User: How does this nanobody sit on its target, bacterial arsenate reductase?

Target: MSLTIYHNPRCSKSRKTLEIIQDNGIEPNIIEYLKDPPDAATTEHLAALLGLTVAGLLRKSEADFTEARDLPSLEDNAALARWLKQHPKVLQRPIVVDTDRDLAVMGRPPENVLELLQG

Starting nanobody: DVQLVESGGGLVQAGGSLRLSCAASGFTIGDYYTYWGRQAPGKGREWVSGIRKGSNTRAYASSVKGRFTISRDNAKNTLYLQMNNLKPEDTALYYCARLEREGYLYVAYWGQGTQVTVSS

Computed backbone of the complex, before any changes:
């Protein structure tokens, strides 16, 4: 089991999701996506693993989104993923991926991560 | 039943080309997110390229962008990967995959793969 969490330590749901993983004896690969945002192609693949378009990964109440002057079409996954790399605050979190199975959850609620820990 | 069967791999010299096929049965390929991945010896799985259901939206890993082209032929129920300007680093077992919704999760199903070996 190779878990990766796209983490924001200032987000309570992201912290709780990480806590659940660690309480189950697993140390995930932690990506603080605000410091190290995923590239556009990774974001597109993560959205697909979650059953979403890239638009489905957006925090649409975030100022970078509501005030954007350069926002691509929400139907253009590639352009939107490139835009999102430049505005990582807009990325919905936490995303947890088992890279051995290509199985992903959004930790909202944090208990969704338990689906990855069953086995 | 649901099957994915990859073919078209082989031994090729650097700079050469191969076209991989992924024949799908038991489902309609255009109704699912489908993608190619690869696994080099001693390494984890690496996503290579995907094509979304219902559209021609395509995405490529940076390591293959401009060299590889994913395509889908709905009439033949087949996914393709055209690989040009191959490099020794492209040597891997190549597999195709599709996602299936199971509850609230999307679960990947993939074939056994086809070996690509690029000699220098």
């Amino acid at each position: 089991m190779s878990l990766t969490i796209y983490h924001n330590p200032r987000c309570s749901k992201s912290r709780k999701t990480l806590e659940i993983i660690q309480d189950n004896g697993i140390e995930p690969n932690i990506i603080e996506y605000l410091k190290d945002p995923p590239d556009a192609a990774t974001t597109e693949h993560l959205a697909a693993l979650l059953g979403l378009t890239v638009a489905g990964l957006l925090r649409k109440s975030e100022a970078d989104f509501t005030e954007a002057r350069d926002l691509p079409s929400l139907e253009d996954n590639a352009a939107l993923a490139r835009w999102l790399k430049q505005h990582p605050k807009v990325l919905q979190r936490p995303i947890v991926v088992d890279t051995d199975r290509d199985l992903a959850v959004m930790g909202r609620p944090p208990e969704n991560v338990l689906e990855l820990l069953q086995g | 039943d649901v099957q994915l069967v990859e073919s078209g791999g082989g031994l090729v010299q650097a700079g050469g080309s191969l076209r991989l096929s992924c024949a799908a049965s038991g489902f309609t390929i255009g109704d699912y997110y489908t993608y190619w991945g690869r696994q080099a010896p001693g390494k984890g799985r690496e996503w290579v390229s995907g094509i979304r259901k219902g559209s021609n939206t395509r995405a490529y890993a940076s390591s293959v962008k401009g060299r590889f082209t994913i395509s889908r032929d709905n009439a033949k129920n087949t996914l393709y990967l055209q690989m040009n300007n191959l490099k020794p680093e492209d040597t891997a077992l190549y597999y195709c995959a599709r996602l299936e919704r199971e509850g609230y999760l999307y679960v990947a199903y993939w074939g056994q793969g086809t070996q690509v070996t690029v000699s220098s």

Expert: Binder Tyr33, Tyr35 and Trp47 gather around His45 on a target helix, while Arg52 reaches the nearby backbone. CDR3 covers target Leu49 to Gly51, Leu103, Asn112 and Glu115. Numbering is sequential along each chain. The structures, and whether a swap strengthens, weakens or preserves binding, are computed rather than measured.

User: CDR3's Tyr104 rests against target Asn112 and Glu115, hydrogen-bonding to the Asn112 backbone. Should Y104L be considered a gain-of-binding variant?

Expert: No, predicted binding is about the same, so the parent sequence stays. Leucine keeps only the Glu115 contact. Elsewhere, binder Tyr35 gains packing against target Asp102, and binder Val107 against target Leu103, perhaps offsetting the loss.

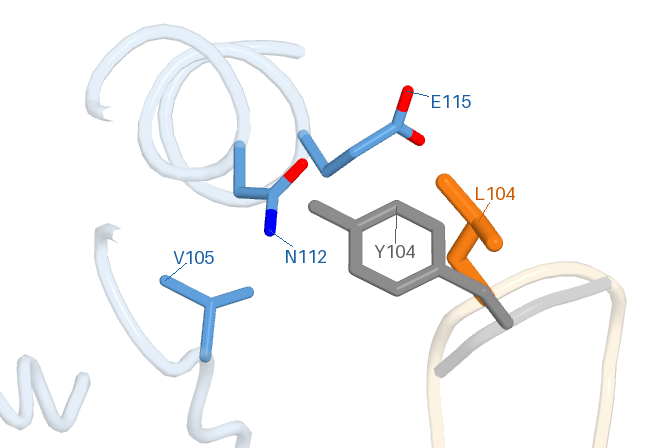
Y104L, with the old side chain gray, the new one orange, and target Val105, Asn112 and Glu115 blue. These views use one predicted model apiece and draw its polar contacts as dashes; the text goes by what most predictions agree on, which may be fewer bonds.

User: If we introduced Y104S instead, should we expect improvement?

Expert: Yes, improvement is expected, and this becomes the parent sequence. Serine only grazes target Glu115, suggesting that a small polar residue suits this spot better than a bulky one.

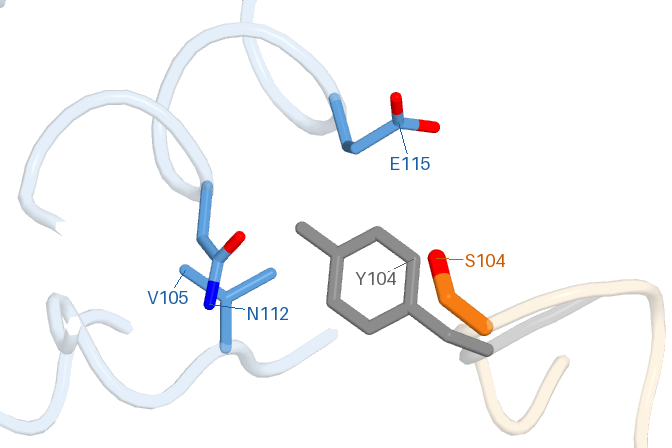
Y104S beside target Val105, Asn112 and Glu115.

User: CDR2's Arg52 hydrogen-bonds to the backbone of target Glu44 and Leu52 and lies against Ala48 and Asn77. How does R52E bind compared with the parent sequence?

Expert: Far more weakly, by prediction, and with no reliable placement. Glutamate cannot donate hydrogen bonds to backbone carbonyls, and target Glu44 may repel it.

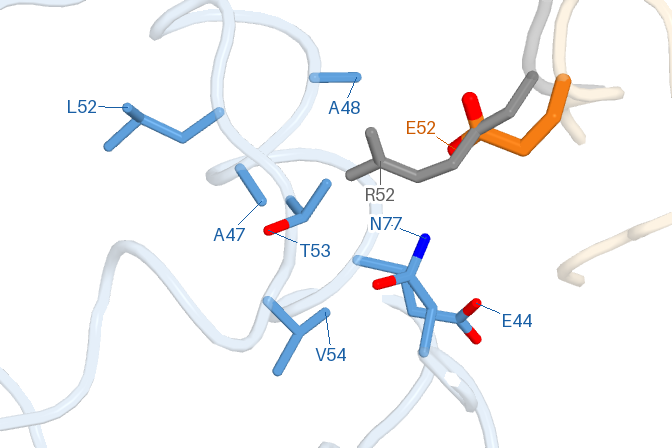
R52E with target Glu44, Ala48, Leu52 and Asn77.

User: CDR3's Leu105 contacts target Leu103 and Glu115. Is binding better after L105D, or not?

Expert: No, it is predicted to be far worse. The binder's position becomes uncertain, plausibly because aspartate removes a hydrophobic contact and brings negative charge toward target Glu115.

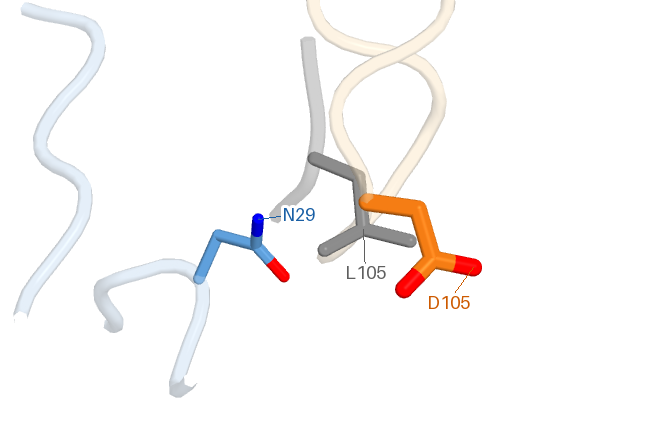
L105D near target Asn29, with the old binder laid onto the new pose.

User: Rate L105P, at the same position: helps, hurts, or neutral?

Expert: It hurts badly in the predictions, and no convincing complex forms. Proline probably cannot match leucine's reach, and it may distort the loop.

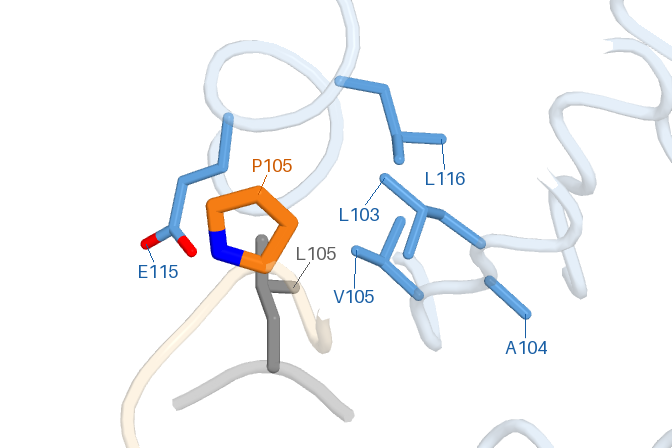
L105P with target Leu103, Val105 and Glu115.

User: Is L105T likely to make the binder stickier?

Expert: No, it is expected to be much less sticky, with no dependable pose. Threonine is uncharged but short and polar, so losing leucine's packing may be damaging enough by itself.

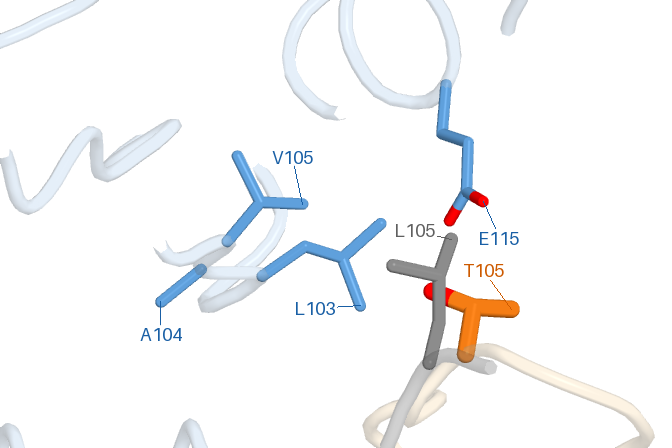
L105T beside target Leu103, Ala104, Val105 and Glu115.

User: CDR1's Tyr35 leans on target His45 and hydrogen-bonds to Asp102. Does Y35E count as a gain-of-binding variant?

Expert: No, predicted binding drops steeply, and the docking is uncertain. Glutamate removes the ring and would probably face target Asp102 with a like charge.

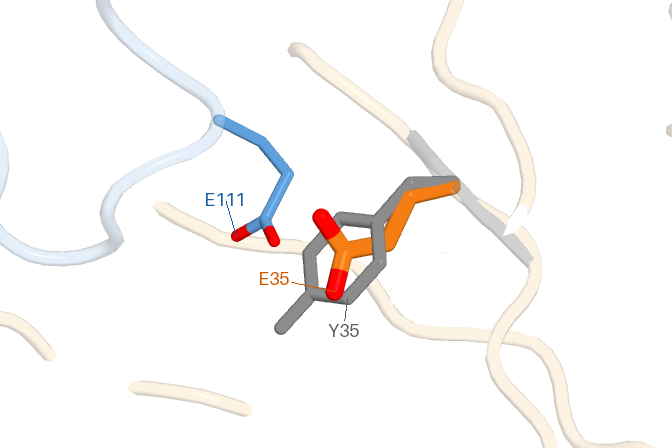
Y35E near target Glu111, with the old binder overlaid on the new pose.

User: CDR1's Tyr33 touches target His45 and Ala48 and hydrogen-bonds to that histidine. Should we expect Y33F to improve the binder?

Expert: No, expect a large decline, with no trustworthy pose. Phenylalanine lacks only the hydroxyl, which suggests that the hydrogen bond matters greatly.

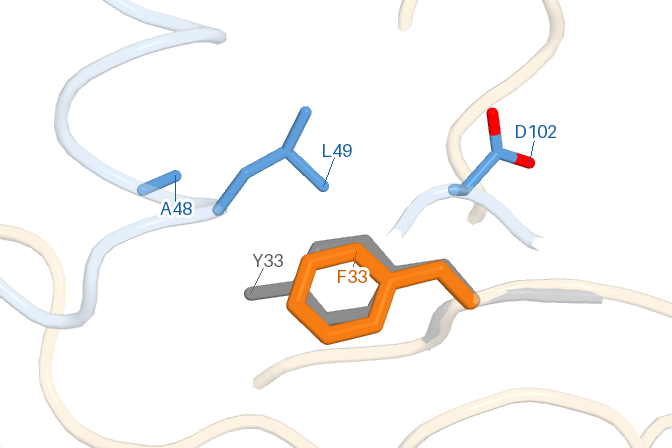
Y33F with target Ala48, Leu49 and Asp102, the old binder laid onto the new pose.

User: Binder Ser104 just brushes target Glu115. Describe how S104T compares with the parent sequence.

Expert: It is predicted to bind more tightly and is carried forward. Threonine touches Glu115 just as lightly, so the contacts don't explain the gain.

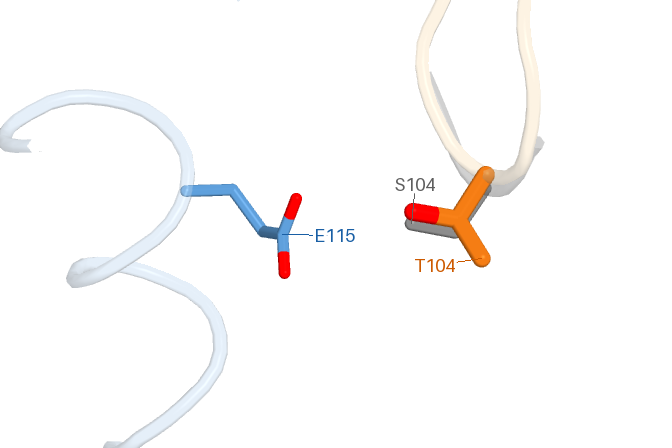
S104T beside target Glu115.

User: CDR2's Thr57 scarcely reaches target Asn77. Is binding better after T57S?

Expert: Better, yes, as computed, and the swap joins Thr104 in the parent sequence. Serine skims both target Glu44 and Asn77. Dropping a methyl group may ease the fit, though such faint contacts are thin evidence.

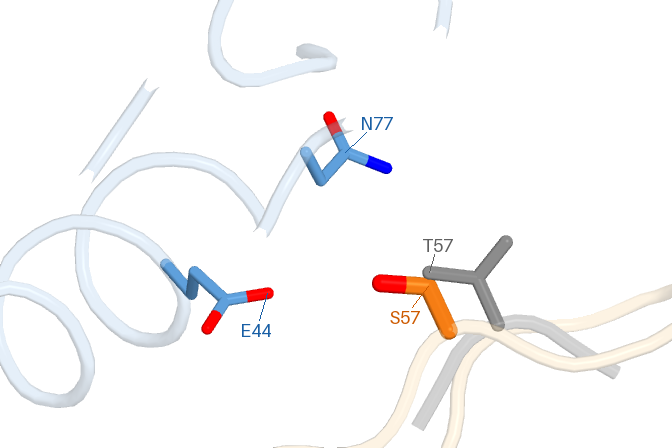
T57S with target Glu44 and Asn77.

User: CDR3's Ala108 lightly touches target Arg101 and Asp102. Does A108D help, hurt, or do neither?

Expert: It hurts predicted binding severely, leaving the pose unresolved. Crowding or repulsion from target Asp102 may outweigh any attraction to Arg101.

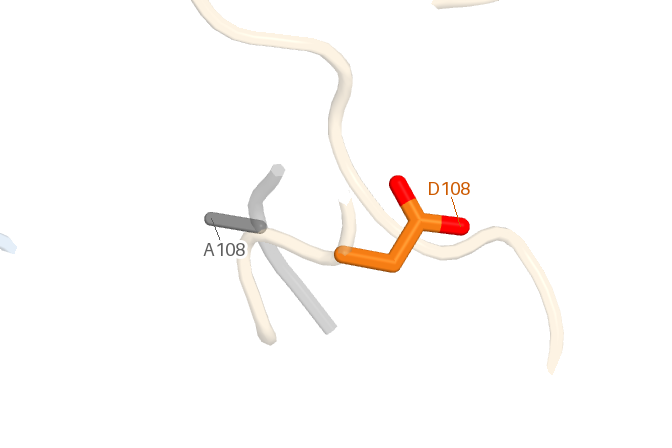
A108D, with the old binder laid onto the new pose and no target residue close enough to draw.

User: CDR2's Ala59 sits against target Glu44. Is A59Y likely to be stickier?

Expert: No, it is predicted to be far less sticky. Yet tyrosine contacts target Ala41 and Glu44 and hydrogen-bonds to the latter. Those added contacts don't explain the loss, though the ring's bulk might strain the surrounding fit.

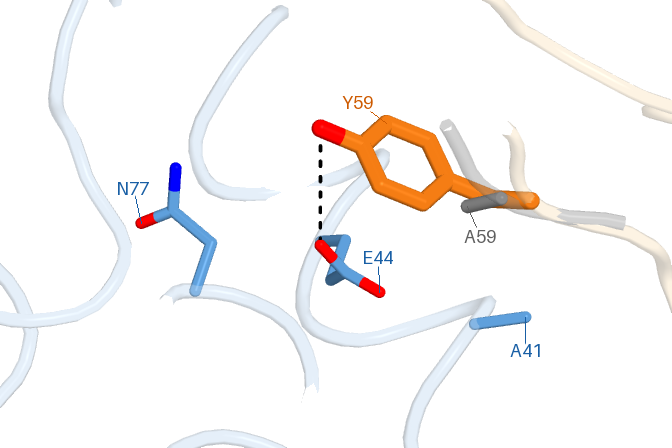
A59Y with target Ala41, Glu44 and Asn77.

User: Back at binder Leu105, against target Leu103 and Glu115, is L105E a gain-of-binding variant?

Expert: No, computed binding falls sharply, with no settled pose. Glutamate reaches further than aspartate but presumably brings the same unsuitable charge.

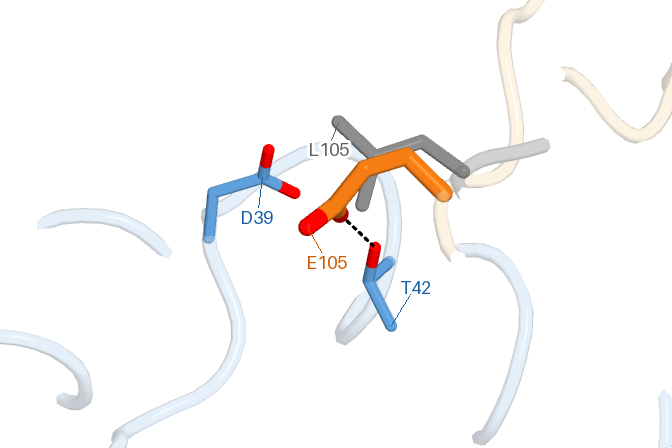
L105E near target Asp39 and Thr42, with the old binder overlaid on the new pose.

User: CDR3's Leu99 meets target Leu49. If we introduced L99Y, should the binder improve?

Expert: No, expect a steep decline. The binder cannot be placed reliably, perhaps because tyrosine is too large for this leucine-to-leucine contact.

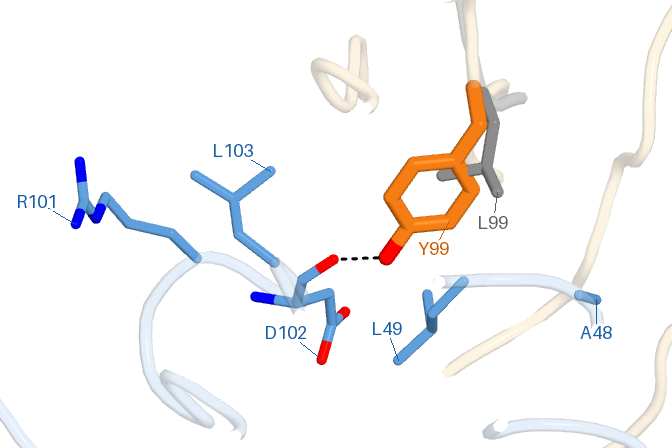
L99Y with target Leu49, Arg101, Asp102 and Leu103.

User: Binder Tyr35 now lies against both target His45 and Asp102, keeping its hydrogen bond. How does Y35D compare with the parent sequence?

Expert: Its modelled binding is far weaker and its placement doubtful. Like glutamate, aspartate gives up the ring and probably repels target Asp102.

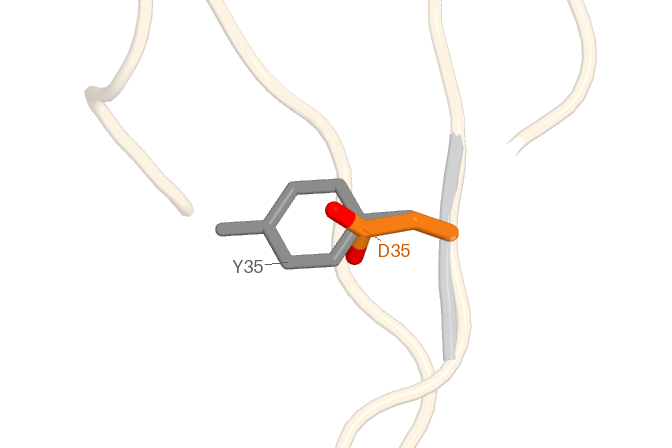
Y35D, with the old binder laid onto the new pose and no target residue within drawing range.

User: Is binding better after swapping that tyrosine for lysine, Y35K?

Expert: No, it is predicted to be much worse, again without a credible pose. Since both charges fail, the position probably depends on tyrosine's shape and hydrogen bonding.

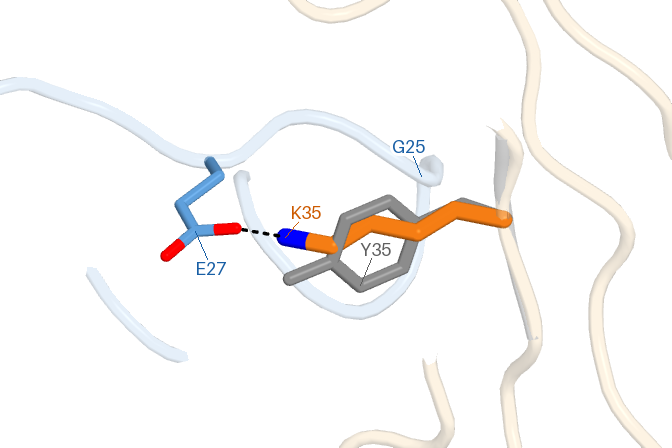
Y35K near target Gly25 and Glu27, with the old binder overlaid on the new pose.

User: Which variant ranks highest overall?

Expert: T57S/Y104T, which has a confidently modelled interface and is predicted to bind far better than the start.

Its sequence: DVQLVESGGGLVQAGGSLRLSCAASGFTIGDYYTYWGRQAPGKGREWVSGIRKGSNSRAYASSVKGRFTISRDNAKNTLYLQMNNLKPEDTALYYCARLEREGTLYVAYWGQGTQVTVSS

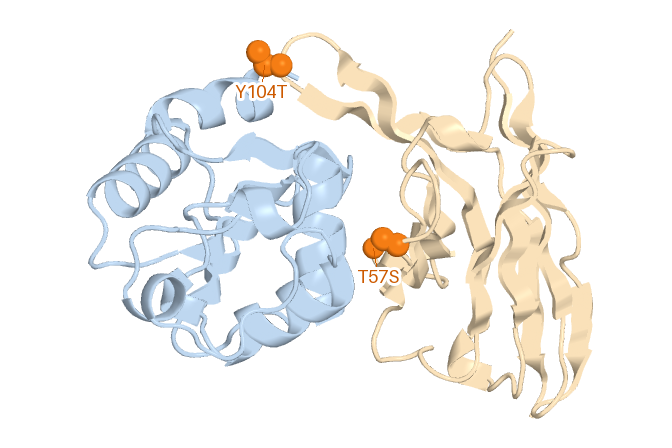
The final complex, with the target pale blue, the binder pale orange and the T57S/Y104T side chains as orange spheres.

User: What does this target want from a binder?

Expert: The predictions favor hydrogen-bonding aromatics around target His45: binder Tyr33, hydroxyl included, and Tyr35. They also favor binder Arg52 as a donor to the target backbone, and leucines at binder positions 99 and 105 against target Leu49 and Leu103. Binder Trp47, Tyr106 and Trp110 make contacts too, but no variant tests them.

At the edges, small polar residues fare best: threonine at binder position 104 and serine at 57. The predictions argue against acids at binder positions 35, 52, 105 and 108, all near target acids. They also disfavor lysine at 35, proline or threonine at 105, and tyrosine at 59 or 99, even where it adds contacts.